How do you grip a greasy patch of protein that has charges scattered around it? This site on a bacterial pilus assembly protein is mostly helical, and it mixes phenylalanine, valine, methionine and leucine with lysines, arginines and a glutamate. A binder has to cover the nonpolar surface while leaving each charged group either a partner or access to water.

The target sequence: MNKKRVILDTGPLVAFLNKSDRYHEWAVMQFARLLPPFYTCEAVLSESCFLLRNYEKGLINIFQLLERELLKIAFNLQDEFSAISILLNKYNNVPISLADGCLVRMAEQITNSCICTLDSDFKIYRKDKRKIIPILMPEDL

The starting binder, a nanobody of 115 residues: QVQLQESGGGLVQAGGSLRLSCAVSGIDFKDVYAYWYRQAPGKQRELVAIILDSGTTNYADSAKGRFTISRDNTKNTVYLQMDNLKPEDTAVYYCNALYDVEFYWGQGTQVTVSS

Modelled complex:
Amino acid sequence: MNKKRVILDTGPLVAFLNKSDRYHEWAVMQFARLLPPFYTCEAVLSESCFLLRNYEKGLINIFQLLERELLKIAFNLQDEFSAISILLNKYNNVPISLADGCLVRMAEQITNSCICTLDSDFKIYRKDKRKIIPILMPEDL
Amino acid sequence: QVQLQESGGGLVQAGGSLRLSCAVSGIDFKDVYAYWYRQAPGKQRELVAIILDSGTTNYADSAKGRFTISRDNTKNTVYLQMDNLKPEDTAVYYCNALYDVEFYWGQGTQVTVSS
Repeated sequence: MNKKRVILDTGPLVAFLNKSDRYHEWAVMQFARLLPPFYTCEAVLSESCFLLRNYEKGLINIFQLLERELLKIAFNLQDEFSAISILLNKYNNVPISLADGCLVRMAEQITNSCICTLDSDFKIYRKDKRKIIPILMPEDL
Repeated sequence: QVQLQESGGGLVQAGGSLRLSCAVSGIDFKDVYAYWYRQAPGKQRELVAIILDSGTTNYADSAKGRFTISRDNTKNTVYLQMDNLKPEDTAVYYCNALYDVEFYWGQGTQVTVSS
């Protein structure tokens, strides 16, 4: 049984955990149809913790997703910081974040993967120098 | 302890109908998002339908127009009405619930559609 590996950005994670999010229903559908674990990085978790800090159970639920193995941290920034520095400099004309750079690098490292995101800037980023990154996002973005 | 119990499966002729039920206990059902999945032999488990706590529904393309998911919060039960059944609908059907960021699975019920 082959499954596509899903790399999860901040937007869909926050949308899944926040019932009031504009994309909540879309995120719930993705979590329902895609097979876990969803791979991510600590930079995404840091952004998500901040965005959910005032929501009931927001922070607790992020860590429950990790405990239940629905979400998995699969990136080591200390090992990859040189590659990330190059990526961030390459895209200095786009508002690229540390999390974005980490996710692009993860897409280079994880075979048969896609990035689940609400950020259309991932249409601009490339993996392996010039390859298009497979993206999963709402149709209206 | 959370329990999901499916029922209503069985053998049916092509073109026929079945109604699956999933009784949910051990959680506050009004806050549950509920799902039906199916898995045919040798294939991946696939989503069939979802119903949110608001009553909003969504369907896989293979189910649209033929299957209807519904819920009865007074009976803590989710239903899947399956009409115009086809042999390719033959599978084990699983109820699933999302509550408090955890997914709970039922044991499944067999649906067999004869040609």

Every structure and binding effect here is computed, and nothing has been measured. Numbering runs sequentially along each chain and follows no antibody scheme. Each variant is made from the best design so far, called the baseline, and compared with it.

In the starting model, the binder's CDR1 and CDR2 loops meet the target between K19 and A32, with help from the framework. CDR3 reaches target F16 and residues from K57 to L70.

## Variant 1: Y33F, I50V, T56Y, L98R

Honestly, the Y33F, I50V, T56Y, L98R mutant looks like a big step backward in predicted binding. In the baseline, binder Y33 hydrogen-bonds to target H24 and rests against K19 and V28. Binder I50, T56 and L98 touch target M29, E25 and F16 respectively, T56 only faintly.

The variant cannot be placed reliably, so there are no new contacts to read. Losing the tyrosine hydroxyl or bringing a charge up to F16 could each hurt, but neither is isolated. The baseline stays.

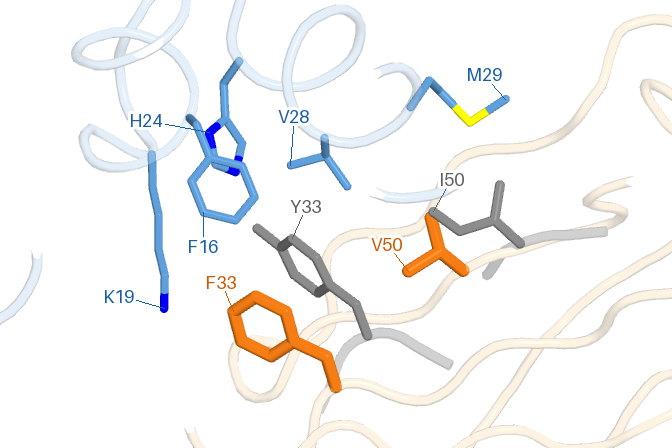
Y33F and I50V with target F16, K19, H24, V28 and M29, showing old side chains in gray, new ones in orange and target residues in blue. In every panel, a dashed line is a polar contact in that particular model; only those that persist from model to model count as bonds in the text.

## Variant 2: L52F

Of the two, the baseline and the L52F variant, the better predicted binder is the variant. Leucine at this CDR2 position lies against target E25, while phenylalanine keeps that contact and also reaches V28. The larger ring probably covers more of the helix's nonpolar surface. L52F joins the baseline.

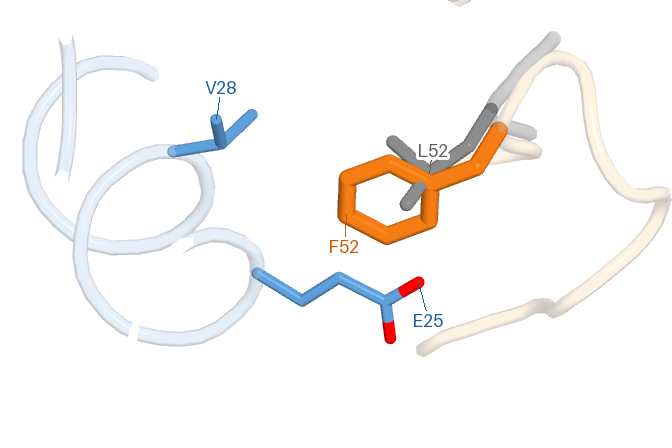
L52F beside target E25 and V28.

## Variant 3: Y59D

The modelled grip of the Y59D variant neither tightens nor loosens appreciably. This CDR2 tyrosine only grazes target M29, and aspartate finds no lasting partner. A contact between binder Q44 and target K3 also goes. Position 59 seems peripheral, and the mutation is not kept.

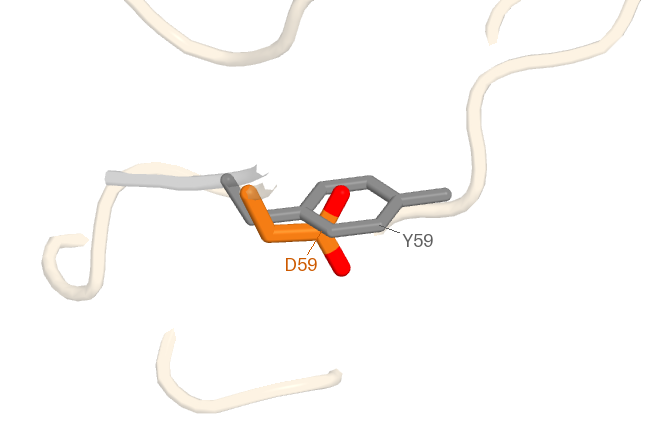
Y59D, with no target residue near enough to draw.

## Variant 4: I50Q

Following I50Q, the complex is predicted to be less stable. In CDR2, glutamine actually sits more firmly against target M29 than the baseline's isoleucine does. Binder Y33 gains contact with target K19, and binder V101 with F16 and L65, while framework L47 loses target A32.

These contacts don't readily explain the result. One possibility is that the polar amide pays to shed water without gaining a hydrogen bond. I50 stays.

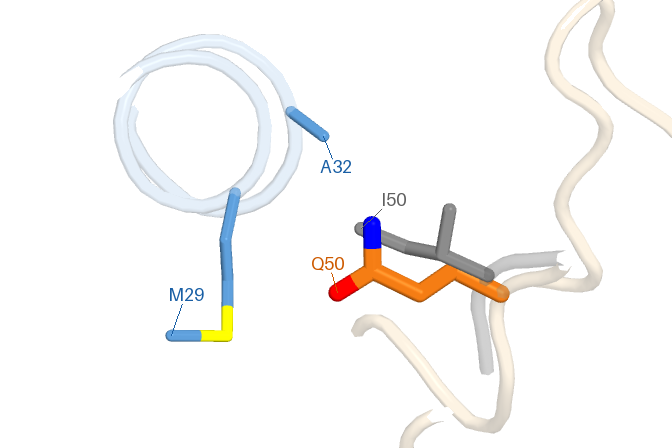
I50Q near target M29 and A32.

## Variant 5: F52K

Computed for F52K: much weaker binding to the target. The ring that covered target E25 and V28 is gone, and no trustworthy arrangement of the complex emerges. Lysine might seem a natural partner for E25, but the result suggests that packing matters more here than an opposite charge. F52 stays.

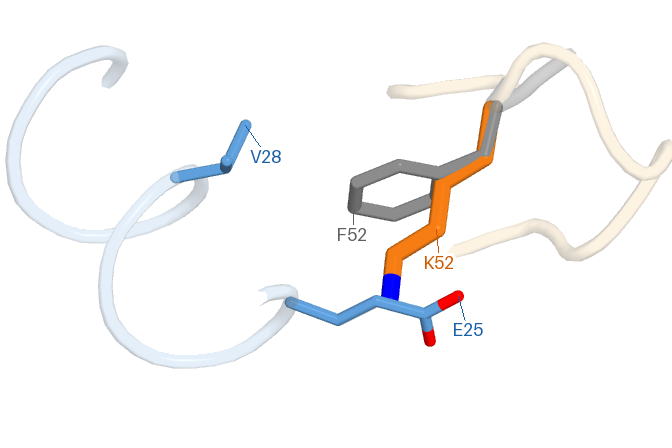
F52K laid onto the earlier design's pose, with target E25 and V28.

## Variant 6: F52W, T56I, L98K, D100N

The F52W, T56I, L98K, D100N mutant looks like a large setback in the prediction. Tryptophan still covers target E25 and V28, but isoleucine loses the contact that T56 made with E25. In CDR3, lysine replaces leucine against target F16 and extends to V28, while asparagine gives up the salt bridge to K57. Binder L47 also leaves target M29 and A32.

A charge on nonpolar surface and a broken ion pair are both plausible costs, though they cannot be separated here. None of the mutations is kept.

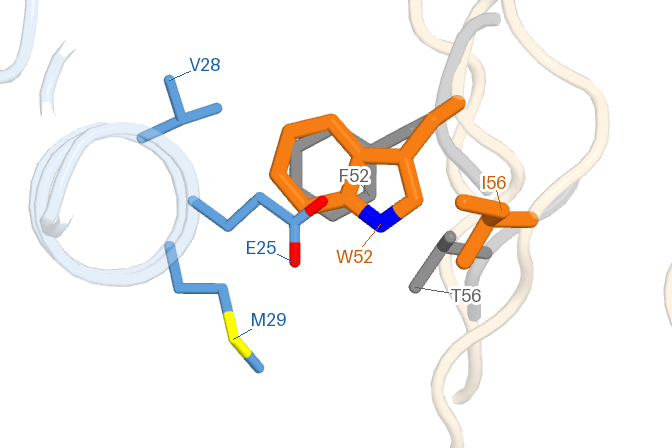
F52W and T56I with target E25, V28 and M29.

## Variant 7: D53E, T56E

Between the baseline and the D53E, T56E variant, the baseline is expected to bind better. Binder D53 forms a salt bridge with target K19, which the longer glutamate hardly reaches despite having the same charge. At position 56, a neutral neighbor of target E25 becomes a negative one. Poorer geometry and repulsion may both contribute, and the baseline is unchanged.

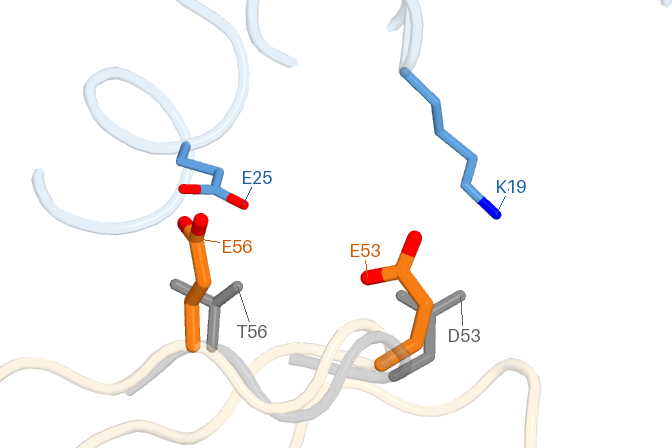
T56E and D53E with target K19 and E25.

## Variant 8: Y33F, S54Y, V101T, E102D

The predicted grip of the Y33F, S54Y, V101T, E102D variant loosens sharply. The mutations remove the hydroxyl from the partner of target H24, add bulk near E25, make the valine against N61 and Q64 polar, and shorten the acid paired with R68. With no dependable model of the bound variant, the cause stays open. Y33F has again appeared in a poor combination, but it has not been tested alone. The baseline stands.

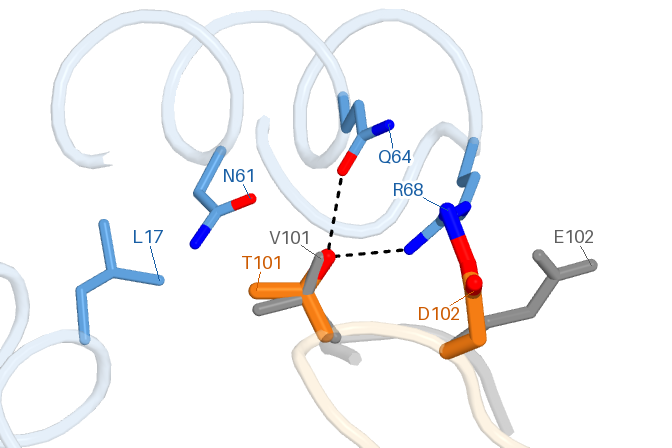
V101T and E102D with target L17, N61, Q64 and R68.

## Variant 9: D53K, E102D

Following D53K and E102D, the modelled complex is less stable. The shorter acid at binder position 102 keeps both its packing and its salt bridge with target R68. At position 53, attraction to target K19 turns into a meeting of positive charges, which makes D53K the likelier cause. Neither is carried forward.

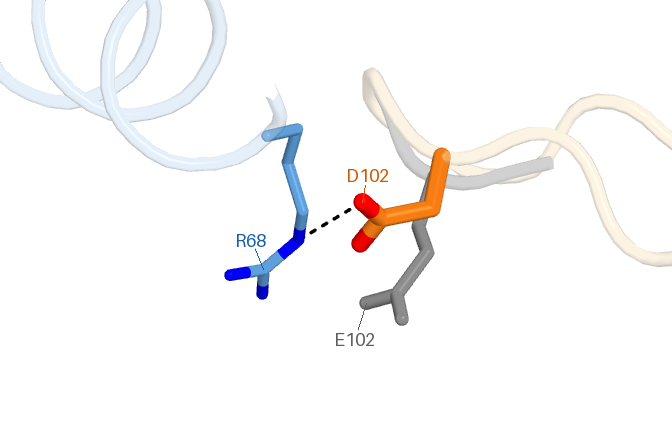
E102D beside target R68.

## Variant 10: Y99E, E102T

Computed for Y99E with E102T: tighter binding to the target. Both sit in CDR3. Position 99 has no persistent target contact before or after. Threonine at 102 stays against target R68 and trades the salt bridge for a hydrogen bond, while binder V101 gains contact with target L65.

The smaller side chain may let the loop settle better, although an indirect effect of Y99E is also possible. Both mutations enter the baseline.

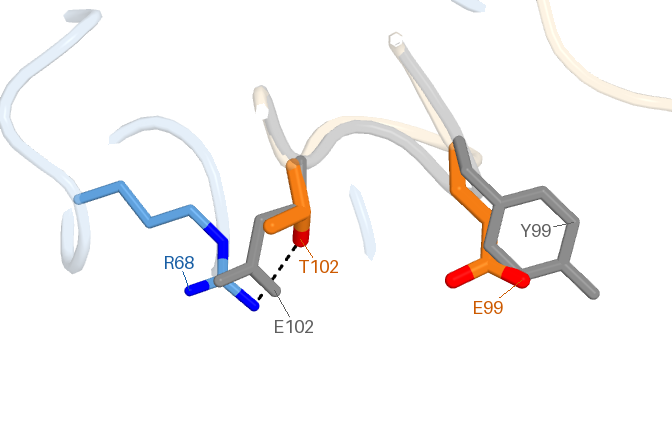
E102T and Y99E with target R68.

## Variant 11: Y33L, S54H, N58D, D100E

Honestly, the Y33L, S54H, N58D, D100E mutant looks far worse in computed binding. Leucine at 33 keeps target V28 but loses both the hydrogen bond and the packing with H24. Histidine at 54 loses serine's light touch on target E25. Binder D58 still meets target M29, and binder E100 still pairs with K57.

Losing H24 is the most visible damage, though contacts with target A32 and Q64 also slip elsewhere. The variant is set aside.

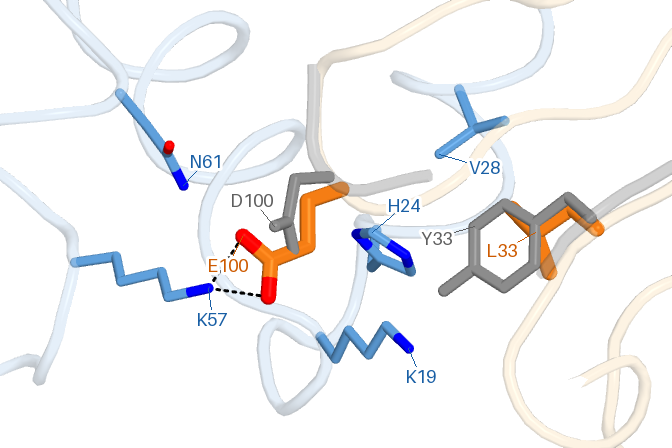
Y33L and D100E with target K19, H24, V28, K57 and N61.

## Variant 12: S54N, T56N, N58Y, F103N

Of the baseline and the S54N, T56N, N58Y, F103N variant, the stronger predicted binder is the variant. The new CDR2 asparagines both hydrogen-bond to target E25, and tyrosine at 58 takes over the contact with M29. In CDR3, F103N gives up the contact with target L70.

Neutral amides can donate hydrogen bonds to a carboxylate, which offers a reasonable explanation, but no single mutation can claim the gain. All four are carried forward.

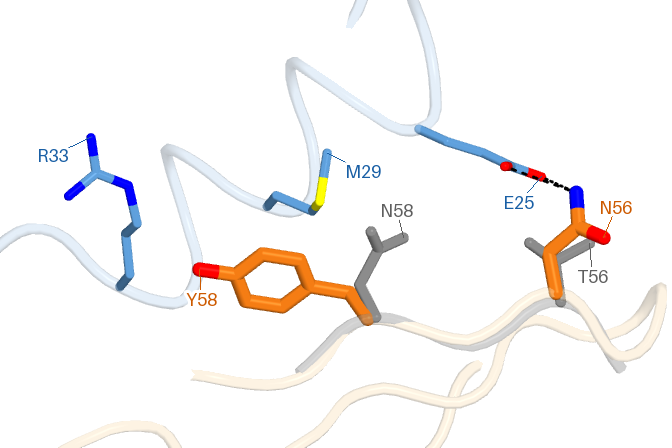
T56N and N58Y with target E25, M29 and R33.

## Variant 13: Y35H, F52Y, Y58L, L98M

The grip of the Y35H, F52Y, Y58L, L98M variant is predicted to loosen. Tyrosine at 52 keeps the ring's contacts and adds a hydrogen bond to the backbone of target E25. Leucine at 58 still meets target M29, and methionine at 98 touches V28 as well as F16.

The visible loss is in CDR1, where histidine only skims target A32, which Y35 covered. That may matter, but the contacts leave the cause unsettled. The baseline stays.

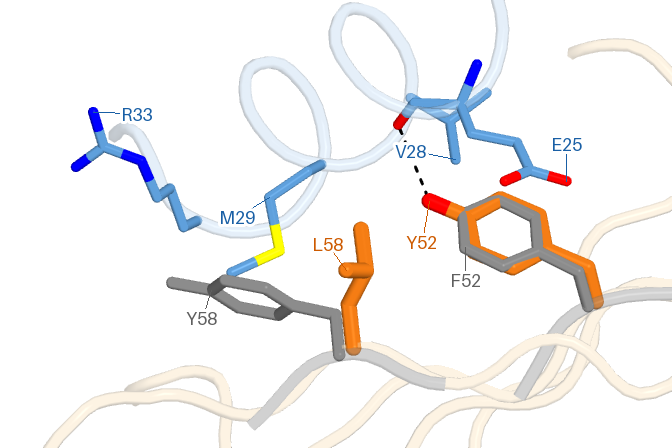
F52Y and Y58L with target E25, V28, M29 and R33.

## Variant 14: Y58Q

Following Y58Q, the complex is expected to be about equally stable. Glutamine lies against target M29 as tyrosine did, while binder L47 and V101 regain target M29 and Q64 respectively. An aromatic ring appears unnecessary here, but with no clear gain, Y58 remains.

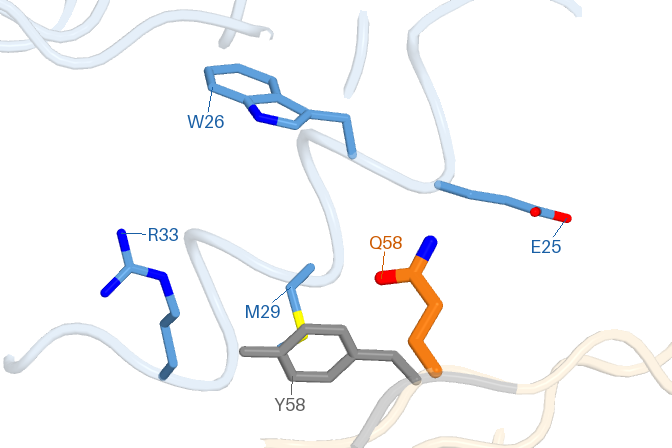
Y58Q with target E25, W26, M29 and R33.

## Variant 15: D31Q, Y35N, I50G, F52D

Computed for D31Q, Y35N, I50G and F52D together: far weaker binding. Binder position 31 brushes target K19 either way. Asparagine at 35 nearly loses target A32, glycine at 50 leaves M29, and aspartate at 52 puts a negative charge beside E25. Binder N54 also loses its hydrogen bond to E25. Lost packing and added repulsion probably combine, and nothing is kept.

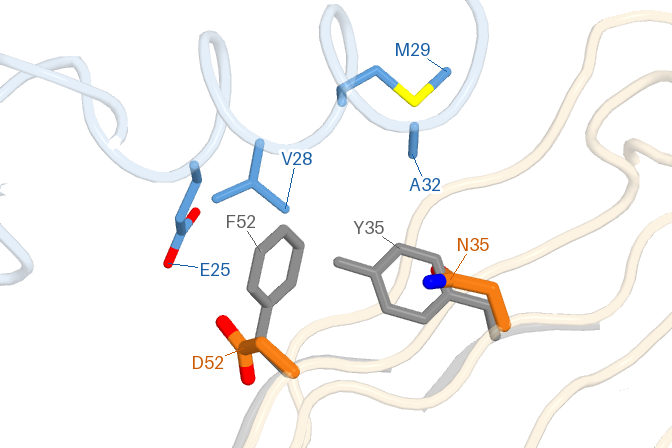
F52D and Y35N with target E25, V28, M29 and A32.

## Variant 16: N54S, Y58K

The N54S, Y58K mutant looks like a wash in predicted binding. Serine gives up the hydrogen bond to target E25, while lysine keeps the M29 contact and also lies against E25. Either that bond is worth little or the lysine makes up for it. The baseline is unchanged.

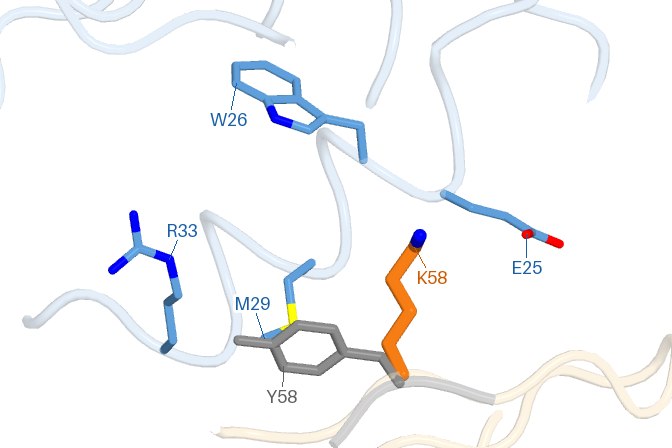
Y58K with target E25, W26, M29 and R33.

## The resulting design

The best design overall is variant 12, which carries L52F, S54N, T56N, N58Y, Y99E, E102T and F103N. It is predicted to bind far better than the starting nanobody, and its interface is modelled with confidence.

Its sequence: QVQLQESGGGLVQAGGSLRLSCAVSGIDFKDVYAYWYRQAPGKQRELVAIIFDNGNTYYADSAKGRFTISRDNTKNTVYLQMDNLKPEDTAVYYCNALEDVTNYWGQGTQVTVSS

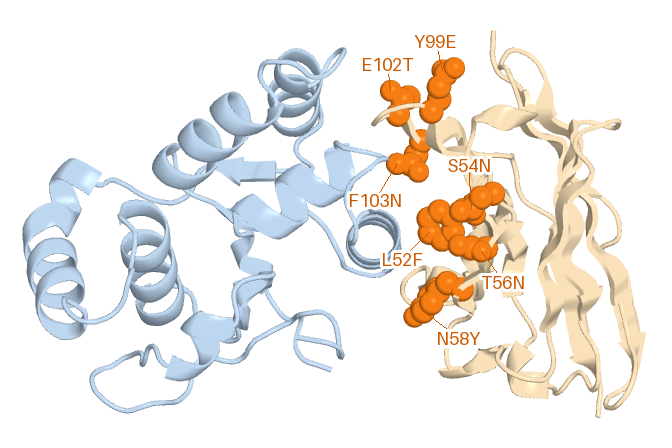
The whole final complex, with the target in pale blue, the binder in pale orange and the side chains that differ from the start as orange spheres.

## What this target wants

The predictions favor aromatic and nonpolar side chains along the target helix from H24 to R33. The clearest evidence comes from single mutations: phenylalanine beats leucine and lysine at binder position 52, over target E25 and V28, and isoleucine beats glutamine at 50, beside M29. Combined mutations suggest keeping binder Y33 at target H24, Y35 at A32 and L98 at F16. Framework Y37 and L47 also meet target A32, though neither was varied.

Around that core, the favored design pairs binder D53 with target K19 and binder D100 with K57. It offers target E25 neutral hydrogen-bond donors at 56 and, perhaps dispensably, at 54. Binder V101 rests against target N61 and L65, and a threonine at 102 serves R68 without a salt bridge. Binder positions 58 and 59 appear tolerant.

The predictions disfavor designs that put acids at binder positions 52 or 56, or positive charges at 52, 53 or 98. They also argue against shrinking the side chains at 33, 35 and 50, which cover the target helix.